The nanobody described here covers one face of the PB1 domain of the auxin-responsive protein IAA28 from Arabidopsis thaliana. This surface comprises one side of a helix, the loop that follows it and the exposed edge of a β-sheet. All structures, and all gains, losses and neutral effects, are computed estimates and have not been measured.

Target sequence: ELYVKINMEGVPIGRKVNLSAYNNYQQLSHAVDQLFSKKDSWDLNRQYTLVYEDTEGDKVLVGDVPWEMFVSTVKRLHVLKT

Starting nanobody: QVQLQESGGGLVQPGGSLTLSCAASGYTDGIIITGWFRQAPGKENEGVAAIRVSSGSTTYADSVKGRFTISRDNAKDTVYLRMNSLKPEDTAIYYCASRAFIVNRGTSTKYWGQGTQVTVSS

Modelled complex:
């Protein structure tokens, strides 16, 4: 199991995702979106960018590298408002 | 990019039924949520119904609950809005919209269709 912290810009309490539960970025994106969805909200207007910090402290767009490299190097995820 | 094409609009009598379709093409694997919005002359754009792809969870405007049903056919990347018990107040241009996460851009972005007219009149 590979739990990674994830924070949304403007939301003080972070969450965690288990990366070992997913095989690709599409599955991850659905999971991340679900963590921050609001009850009874239309969520269609919520636009964002998903970035991660790698093991060397660099910030990288989620999806910029192959999935396997992402999984082996990710330290933390951030959801940024656009 | 995601492209959305609405169909199924038309003229119907009060109490009648229509089903709208929203066919998605392009980068459809990233679609997170699809919904229907409507705009009547002189009124603001209003949300009608939405469905989340992963959970199947649905949301409806109070004005359409019990009369409209949103559903999705995953095999065809198509979302439907079944509209029953139509009233003159339902007359509007209906727009399909989706929010999709575009993996190679790292972004979640909204895409709109061009709209389909629904007219409820005797």
């Amino acid at each position: 199991e590979l739990y990674v912290k994830i924070n949304m810009e403007g939301v003080p309490i972070g969450r965690k995702v288990n990366l070992s539960a997913y095989n690709n970025y599409q599955q991850l994106s659905h999971a991340v979106d679900q963590l921050f969805s609001k009850k009874d909200s239309w969520d269609l207007n919520r636009q964002y960018t998903l970035v991660y910090e790698d093991t060397e402290g660099d910030k990288v767009l989620v999806g910029d590298v192959p999935w396997e490299m992402f999984v082996s190097t990710v330290k933390r995820l951030h959801v940024l408002k656009t | 990019q995601v492209q959305l094409q609405e169909s199924g609009g038309g003229l119907v009598q009060p109490g009648g039924s229509l089903t709208l379709s929203c066919a998605a093409s392009g980068y459809t694997d990233g679609i997170i949520i699809t919904g229907w919005f409507r705009q009547a002359p002189g009124k603001e754009n209003e949300g009608v119904a939405a469905i989340r792809v992963s959970s199947g969870s649905t949301t409806y405007a109070d004005s359409v609950k019990g009369r409209f049903t949103i559903s999705r056919d995953n095999a065809k990347d198509t979302v439907y809005l079944r509209m029953n018990s139509l009233k003159p107040e339902d007359t509007a241009i209906y727009y399909c919209a989706s929010r999709a996460f575009i993996v190679n851009r790292g972004t979640s972005t909204k895409y709109w269709g061009q709209g389909t007219q629904v007219t409820v009149s005797s």

Both chains are numbered sequentially, without an antibody numbering scheme. Replacements are always in the binder, and each mutant is compared with its parent, the best design up to that point.

In G35R/V103G, the binder's Gly35 (CDR1) originally grazes target Leu44, while its Val103 (CDR3) rests against target Tyr25 and Gln26. The predicted effect on binding is a large reduction. The mutant cannot be placed on the target with confidence, so its contacts are unknown. Arginine may not fit the space left by glycine, or losing valine may loosen CDR3.

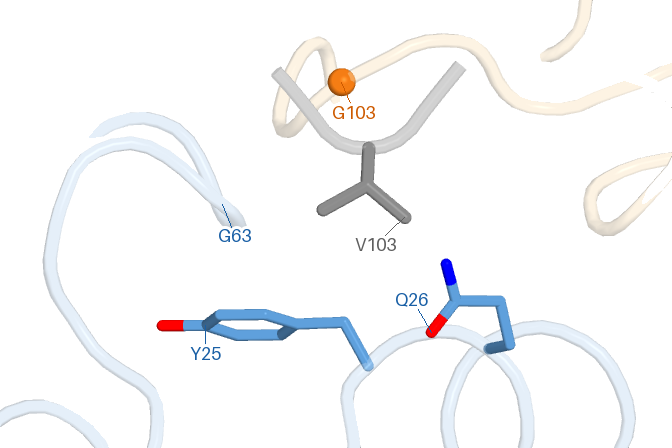
V103G, laid onto the parent's pose near target Tyr25, Gln26 and Gly63, with the old side chain in gray, the new one in orange and target residues in blue. These views use one predicted model apiece and draw its polar contacts as dashes; some don't hold up in repeat predictions, and the text doesn't count them.

S55D alters a CDR2 serine that only brushes Gln34 of the target helix. This mutant is predicted to bind more strongly than the parent. Asp55 forms a hydrogen bond to Gln34, although binder Val103 loses contact with target Gln26. A carboxylate is a good acceptor for a glutamine amide, which probably accounts for the gain. S55D is carried forward.

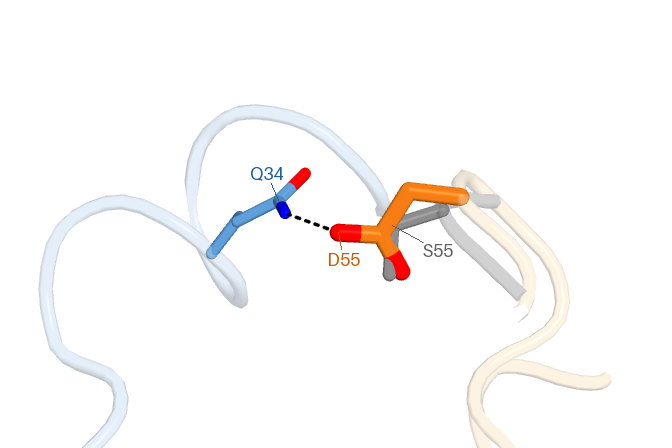
S55D beside target Gln34.

V53T/G106A changes Val53 in CDR2, which lies against target His30, and Gly106 in CDR3, whose backbone hydrogen-bonds to that of target Leu50. In the model, binding deteriorates. Thr53 still meets His30, and Ala106 keeps the backbone bond while reaching target Leu61 and Val62. The contacts offer no clear explanation, though a hydroxyl may suit the His30 contact less well than a methyl. Neither replacement is kept.

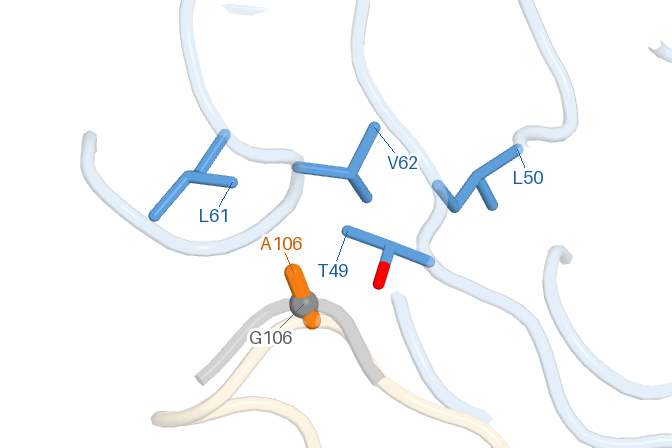
G106A with target Thr49, Leu50, Leu61 and Val62.

S108M/K110P lies within CDR3. Ser108 touches target Tyr48 and pairs with its backbone, while Lys110 contacts target Leu44 and hydrogen-bonds to Asn45 and Gln47. The calculation points to an affinity gain. Met108 preserves the backbone pairing and extends between helix and sheet, touching target Ser29, Val32, Asp33, Tyr48 and Leu50. Pro110 gives up the hydrogen bonds and settles along target Asn45, Arg46 and Gln47. Elsewhere, binder Arg52 loses a salt bridge to target Asp43 but also moves away from the like charge of Arg46. Methionine plausibly fills space that serine leaves empty, and proline may stiffen the loop, but their contributions cannot be separated. Both join the parent.

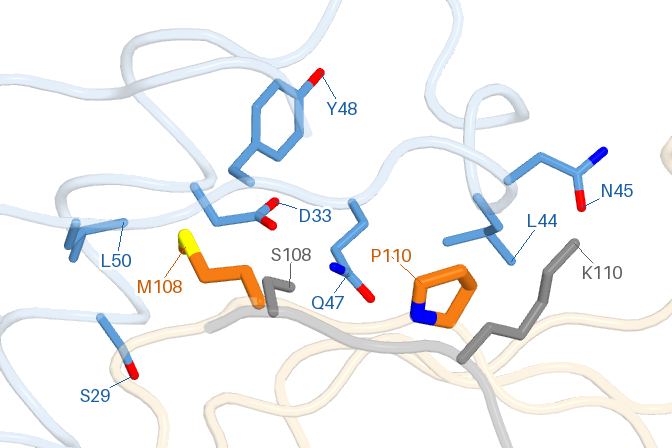
S108M/K110P with target Ser29, Asp33, Leu44, Asn45, Gln47, Tyr48 and Leu50.

I31L/G106A combines a change at CDR1 Ile31, which lightly touches target Gln26 and His30, with one at Gly106, the backbone partner of target Leu50. The computed effect is a large improvement. Leu31 remains peripheral, whereas Ala106 keeps the backbone bond and adds a contact with target Leu61. Target Trp42 changes partners, leaving binder Phe37, Ala50 and Thr59 for Arg99 and Met108. The added methyl may help seat CDR3 on the sheet edge. However, G106A also appears in the unfavorable V53T/G106A mutant, so either the accompanying replacement or the altered parent matters. Both replacements are carried forward.

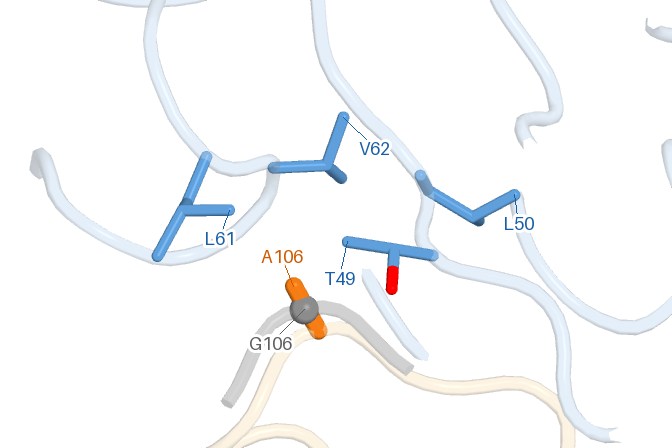
G106A, in the I31L/G106A mutant, with target Thr49, Leu50, Leu61 and Val62.

In G30A/S54A, the original Gly30 (CDR1) makes a backbone hydrogen bond to target Gln26, and Ser54 (CDR2) sits against target His30. The mutant is expected to bind far less strongly than the parent. Ala54 maintains its contact, but Ala30 loses the bond and hardly reaches Gln26. Glycine may permit a backbone conformation that alanine disfavors, although the missing Ser54 hydroxyl could also contribute. The parent is unchanged.

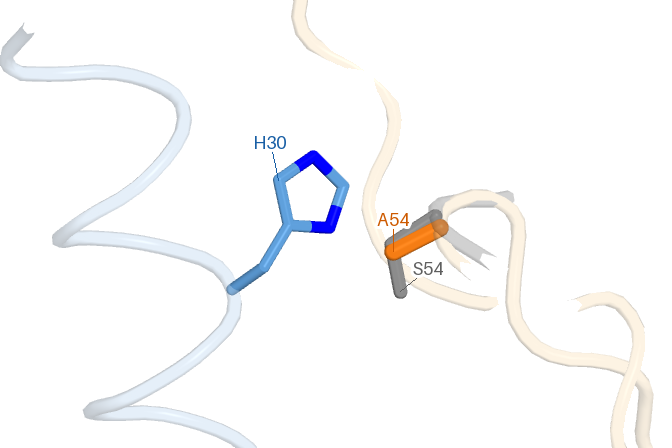
S54A next to target His30.

I32H replaces a CDR1 isoleucine nestled against Ser29, His30 and Asp33 of the target helix. Predicted binding deteriorates sharply. His32 touches the same residues and adds a hydrogen bond to Ser29, but binder Arg99 and Met108 lose target Trp42, and binder Arg52 loses its bond to target Ser37. The flat ring probably fits less well than the compact, branched isoleucine and disturbs its neighbors. Ile32 stays.

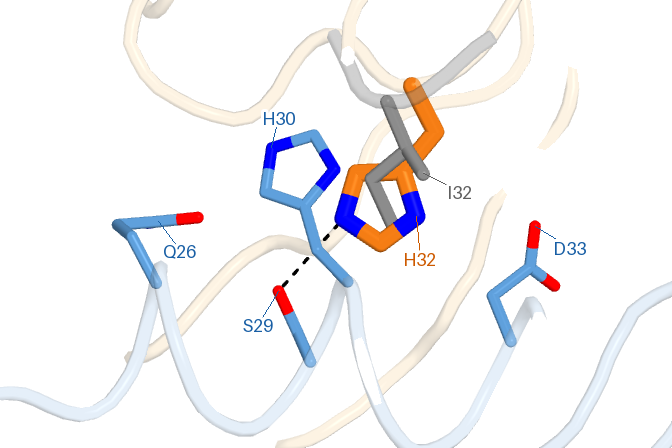
I32H with target Gln26, Ser29, His30 and Asp33.

R99K/P110L alters two CDR3 residues. Arg99 forms a salt bridge with target Asp33 and leans on Trp42, and Pro110 follows the target loop from Leu44 to Gln47. The model indicates a large affinity loss. Lys99 keeps the salt bridge but trades Trp42 for Leu44, while Leu110 reaches only Leu44 and Asn45. Binder Thr107 and Thr109 also lose interactions with target Gln47. Retaining the charge is not enough in this pair, and the broad guanidinium group, the rigid proline ring or both may be needed. The mutant is set aside.

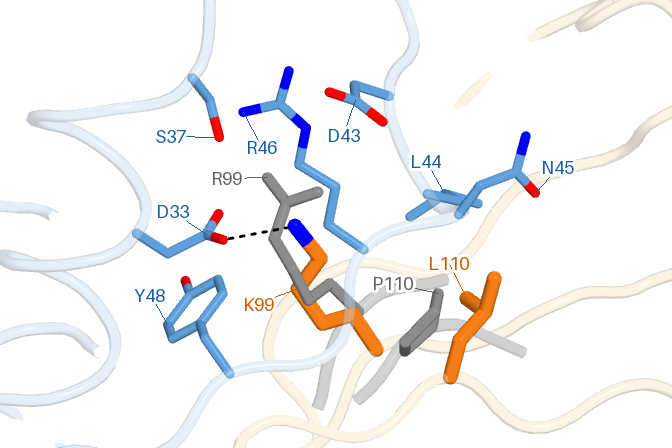
R99K/P110L with target Asp33, Ser37, Asp43, Leu44, Asn45, Arg46 and Tyr48.

M108Y changes the methionine that contacts target Ser29, Asp33, Trp42 and Leu50 and pairs with the Tyr48 backbone. Its predicted effect on binding is neutral. Tyr108 preserves these interactions, reaches target Val32 and hydrogen-bonds to the Ser29 backbone. The site seems to accept a bulky, largely nonpolar side chain of either shape, with the additions perhaps offset as binder Thr109 and Pro110 lose packing against target Gln47. The parent keeps Met108.

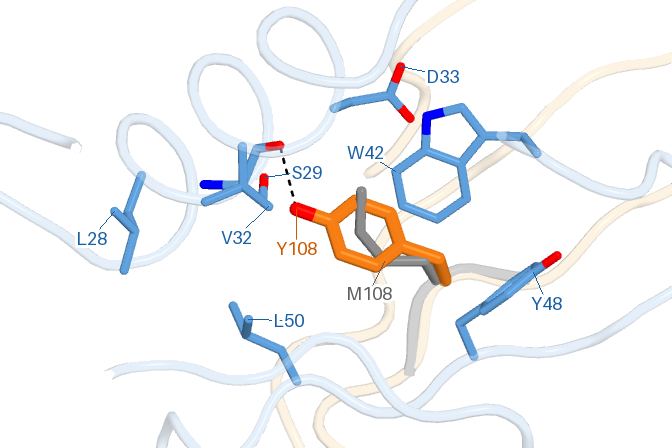
M108Y among target Leu28, Ser29, Val32, Asp33, Trp42, Tyr48 and Leu50.

I32M returns to the isoleucine facing target Ser29, His30 and Asp33. The mutant is computed to bind much more weakly than the parent. Met32 retains only Asp33, and binder Val53 and Met108 lose target His30 and Ser29, respectively. Since methionine is also nonpolar, the result suggests that shape matters here in addition to hydrophobicity. The replacement is dropped.

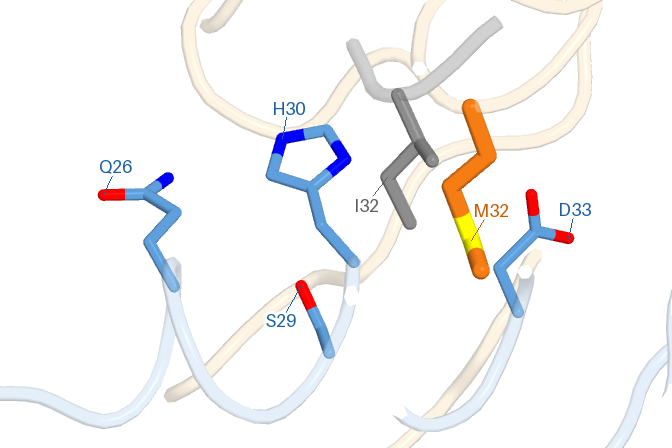
I32M with target Gln26, Ser29, His30 and Asp33.

I32Q/A106G changes the same helix-facing isoleucine and removes the Ala106 methyl that touches target Leu61. Modelled binding falls steeply. Gln32 keeps the helix contacts and hydrogen-bonds to target Ser29 and His30, while Gly106 retains its backbone bond but loses Leu61. Binder Arg99 and Met108 again part from target Trp42. The new polar bonds may not repay the cost of burying an amide, though either replacement could be responsible. Neither is adopted.

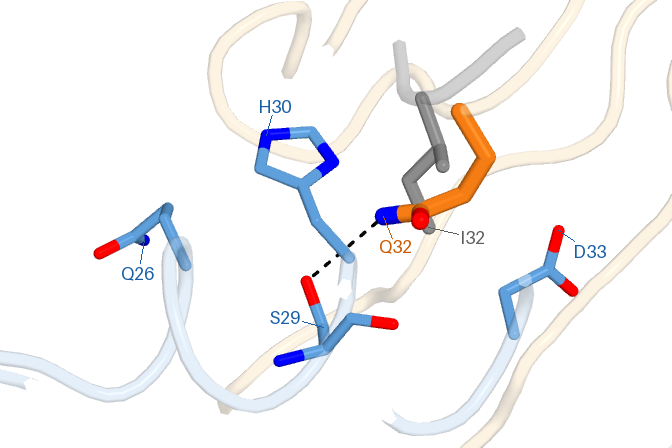
I32Q with target Gln26, Ser29, His30 and Asp33.

I32N puts a shorter amide in place of the isoleucine that meets target Ser29, His30 and Asp33. The prediction is a large loss of affinity. Asn32 hydrogen-bonds to Ser29 and His30, yet target Trp42 shifts from binder Arg99 and Met108 back to Phe37 and Thr59. As with histidine, added hydrogen bonds apparently cannot substitute for the fit of isoleucine. The parent stands.

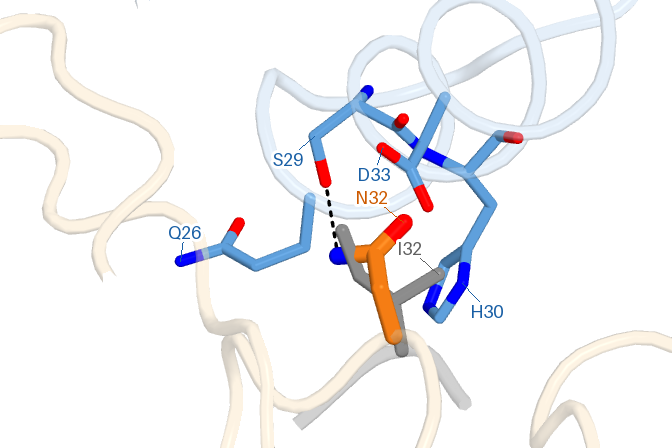
I32N with target Gln26, Ser29, His30 and Asp33.

D29A/I32L changes CDR1 Asp29, which just skims target Gln26, together with Ile32 on the target helix. The computed effect is a reduction in binding, milder than for the preceding position 32 mutants. Ala29 stays marginal, and Leu32 preserves the contacts with target Ser29, His30 and Asp33. Binder Met108, however, loses target Asp33, and binder Pro110 loses target Leu44. Leucine may be a close but imperfect mimic of isoleucine, although its effect is not isolated from D29A. The pair is not retained.

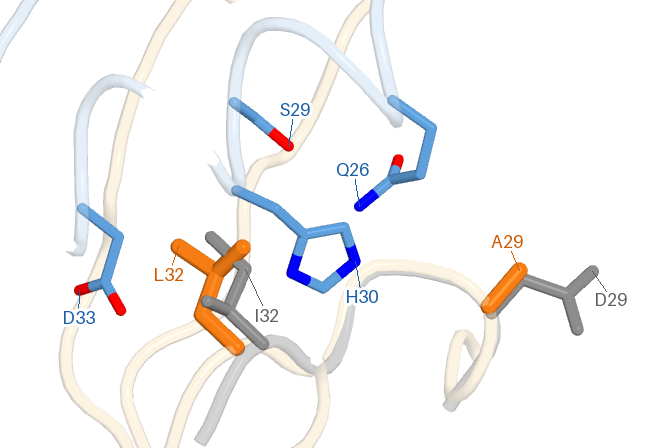
D29A/I32L with target Gln26, Ser29, His30 and Asp33.

L31I/P110L involves Leu31, in glancing contact with target Gln26 and His30, and Pro110, which lines the target loop from Leu44 to Gln47. This mutant is predicted to bind far less strongly than the parent. Ile31 brushes only His30, Leu110 touches only Leu44, and binder Arg99 and Met108 lose target Trp42. Both mutants containing P110L cover less of the loop, suggesting that proline fits it better, but Leu31 may also help indirectly by shaping CDR1. The parent keeps both residues.

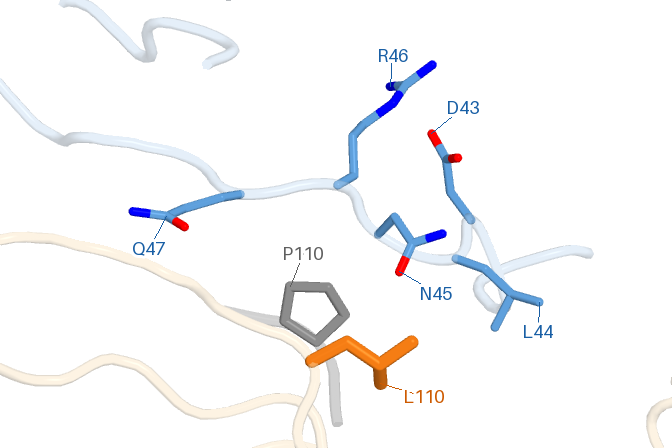
P110L with target Asp43, Leu44, Asn45, Arg46 and Gln47.

I32Q/M108S replaces two residues that both contact target Ser29 and Asp33, with Ile32 also touching His30 and Met108 also reaching Trp42 and Leu50. Binding is expected to deteriorate greatly. Gln32 touches Asp33 and hydrogen-bonds to target Tyr48 and the Ser29 backbone, while Ser108 interacts only with Tyr48. Binder Val53 and Ser54 both leave target His30. Removing these nonpolar side chains probably hollows out the center of the interface. The mutant is discarded.

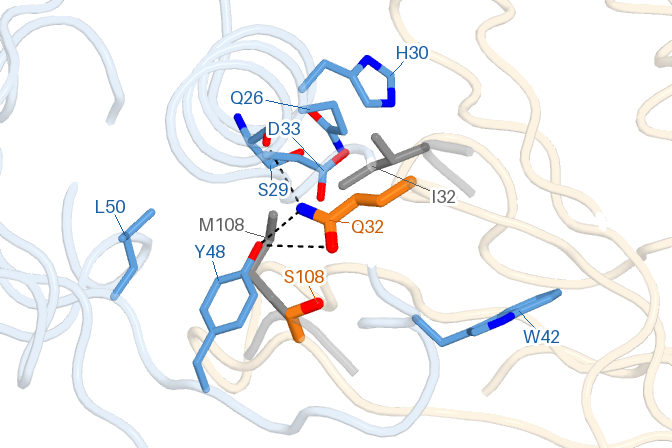
I32Q/M108S with target Gln26, Ser29, His30, Asp33, Trp42, Tyr48 and Leu50.

R99K/A106F changes Arg99, the partner of target Asp33 and Trp42, and Ala106, which bonds to the target Leu50 backbone and touches Leu61. The calculation signals a large affinity loss and yields no reliable bound arrangement. A phenyl ring may be too large for the sheet edge, but R99K also occurs in another strongly unfavorable mutant, so the cause is unresolved. Neither replacement is kept.

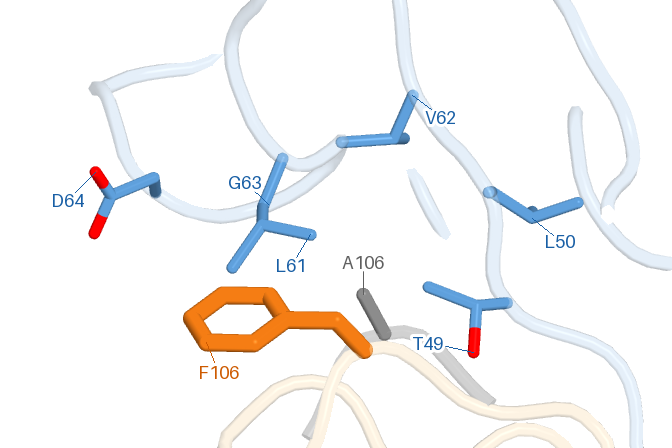
A106F with target Thr49, Leu50, Leu61, Val62, Gly63 and Asp64.

The best design overall is I31L/S55D/G106A/S108M/K110P. It is predicted to bind far better than the starting nanobody, with a confidently modelled interface.

Final sequence: QVQLQESGGGLVQPGGSLTLSCAASGYTDGLIITGWFRQAPGKENEGVAAIRVSDGSTTYADSVKGRFTISRDNAKDTVYLRMNSLKPEDTAIYYCASRAFIVNRATMTPYWGQGTQVTVSS

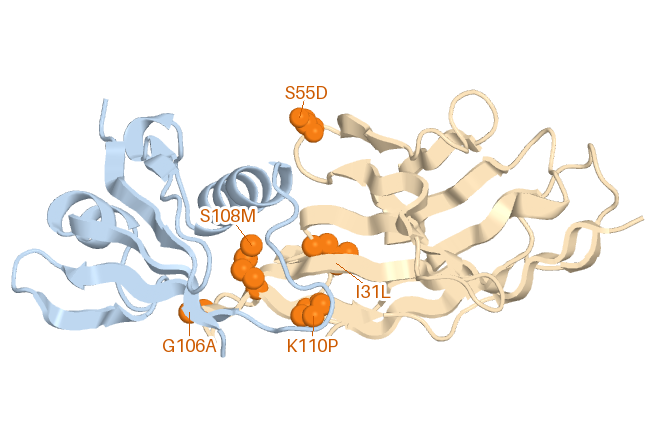
The whole final complex, with the target in pale blue, the binder in pale orange and side chains that differ from the start as orange spheres.

Against the target helix, the predictions most clearly favor isoleucine at binder position 32, facing Ser29, His30 and Asp33. Histidine, asparagine and methionine each fare much worse, and mutants containing glutamine or leucine also lose ground. Around it, the preferred design has binder Gly30 bonding to target Gln26, Val53 and Ser54 covering target His30, and Arg52 and Arg99 forming salt bridges with target Asp33. Leu31 and Asp55 accompany predicted gains, although neither makes a prominent contact in the final model.

At the sheet edge, the predictions favor CDR3 backbone pairing with target Tyr48 and Leu50, a small alanine at binder position 106 beside target Leu61, and a bulky methionine or tyrosine at position 108 spanning target Ser29, Asp33, Trp42 and Leu50. Binder Phe101 adds nonpolar contact nearby, and proline at position 110 suits the target loop from Leu44 to Gln47. Lys99, Leu110, Phe106 and Ala30 in the binder are best avoided, with the caveat that each appears only in double mutants. Overall, the models favor closely fitting nonpolar side chains at the center of this surface over extra hydrogen bonds gained at the expense of that fit.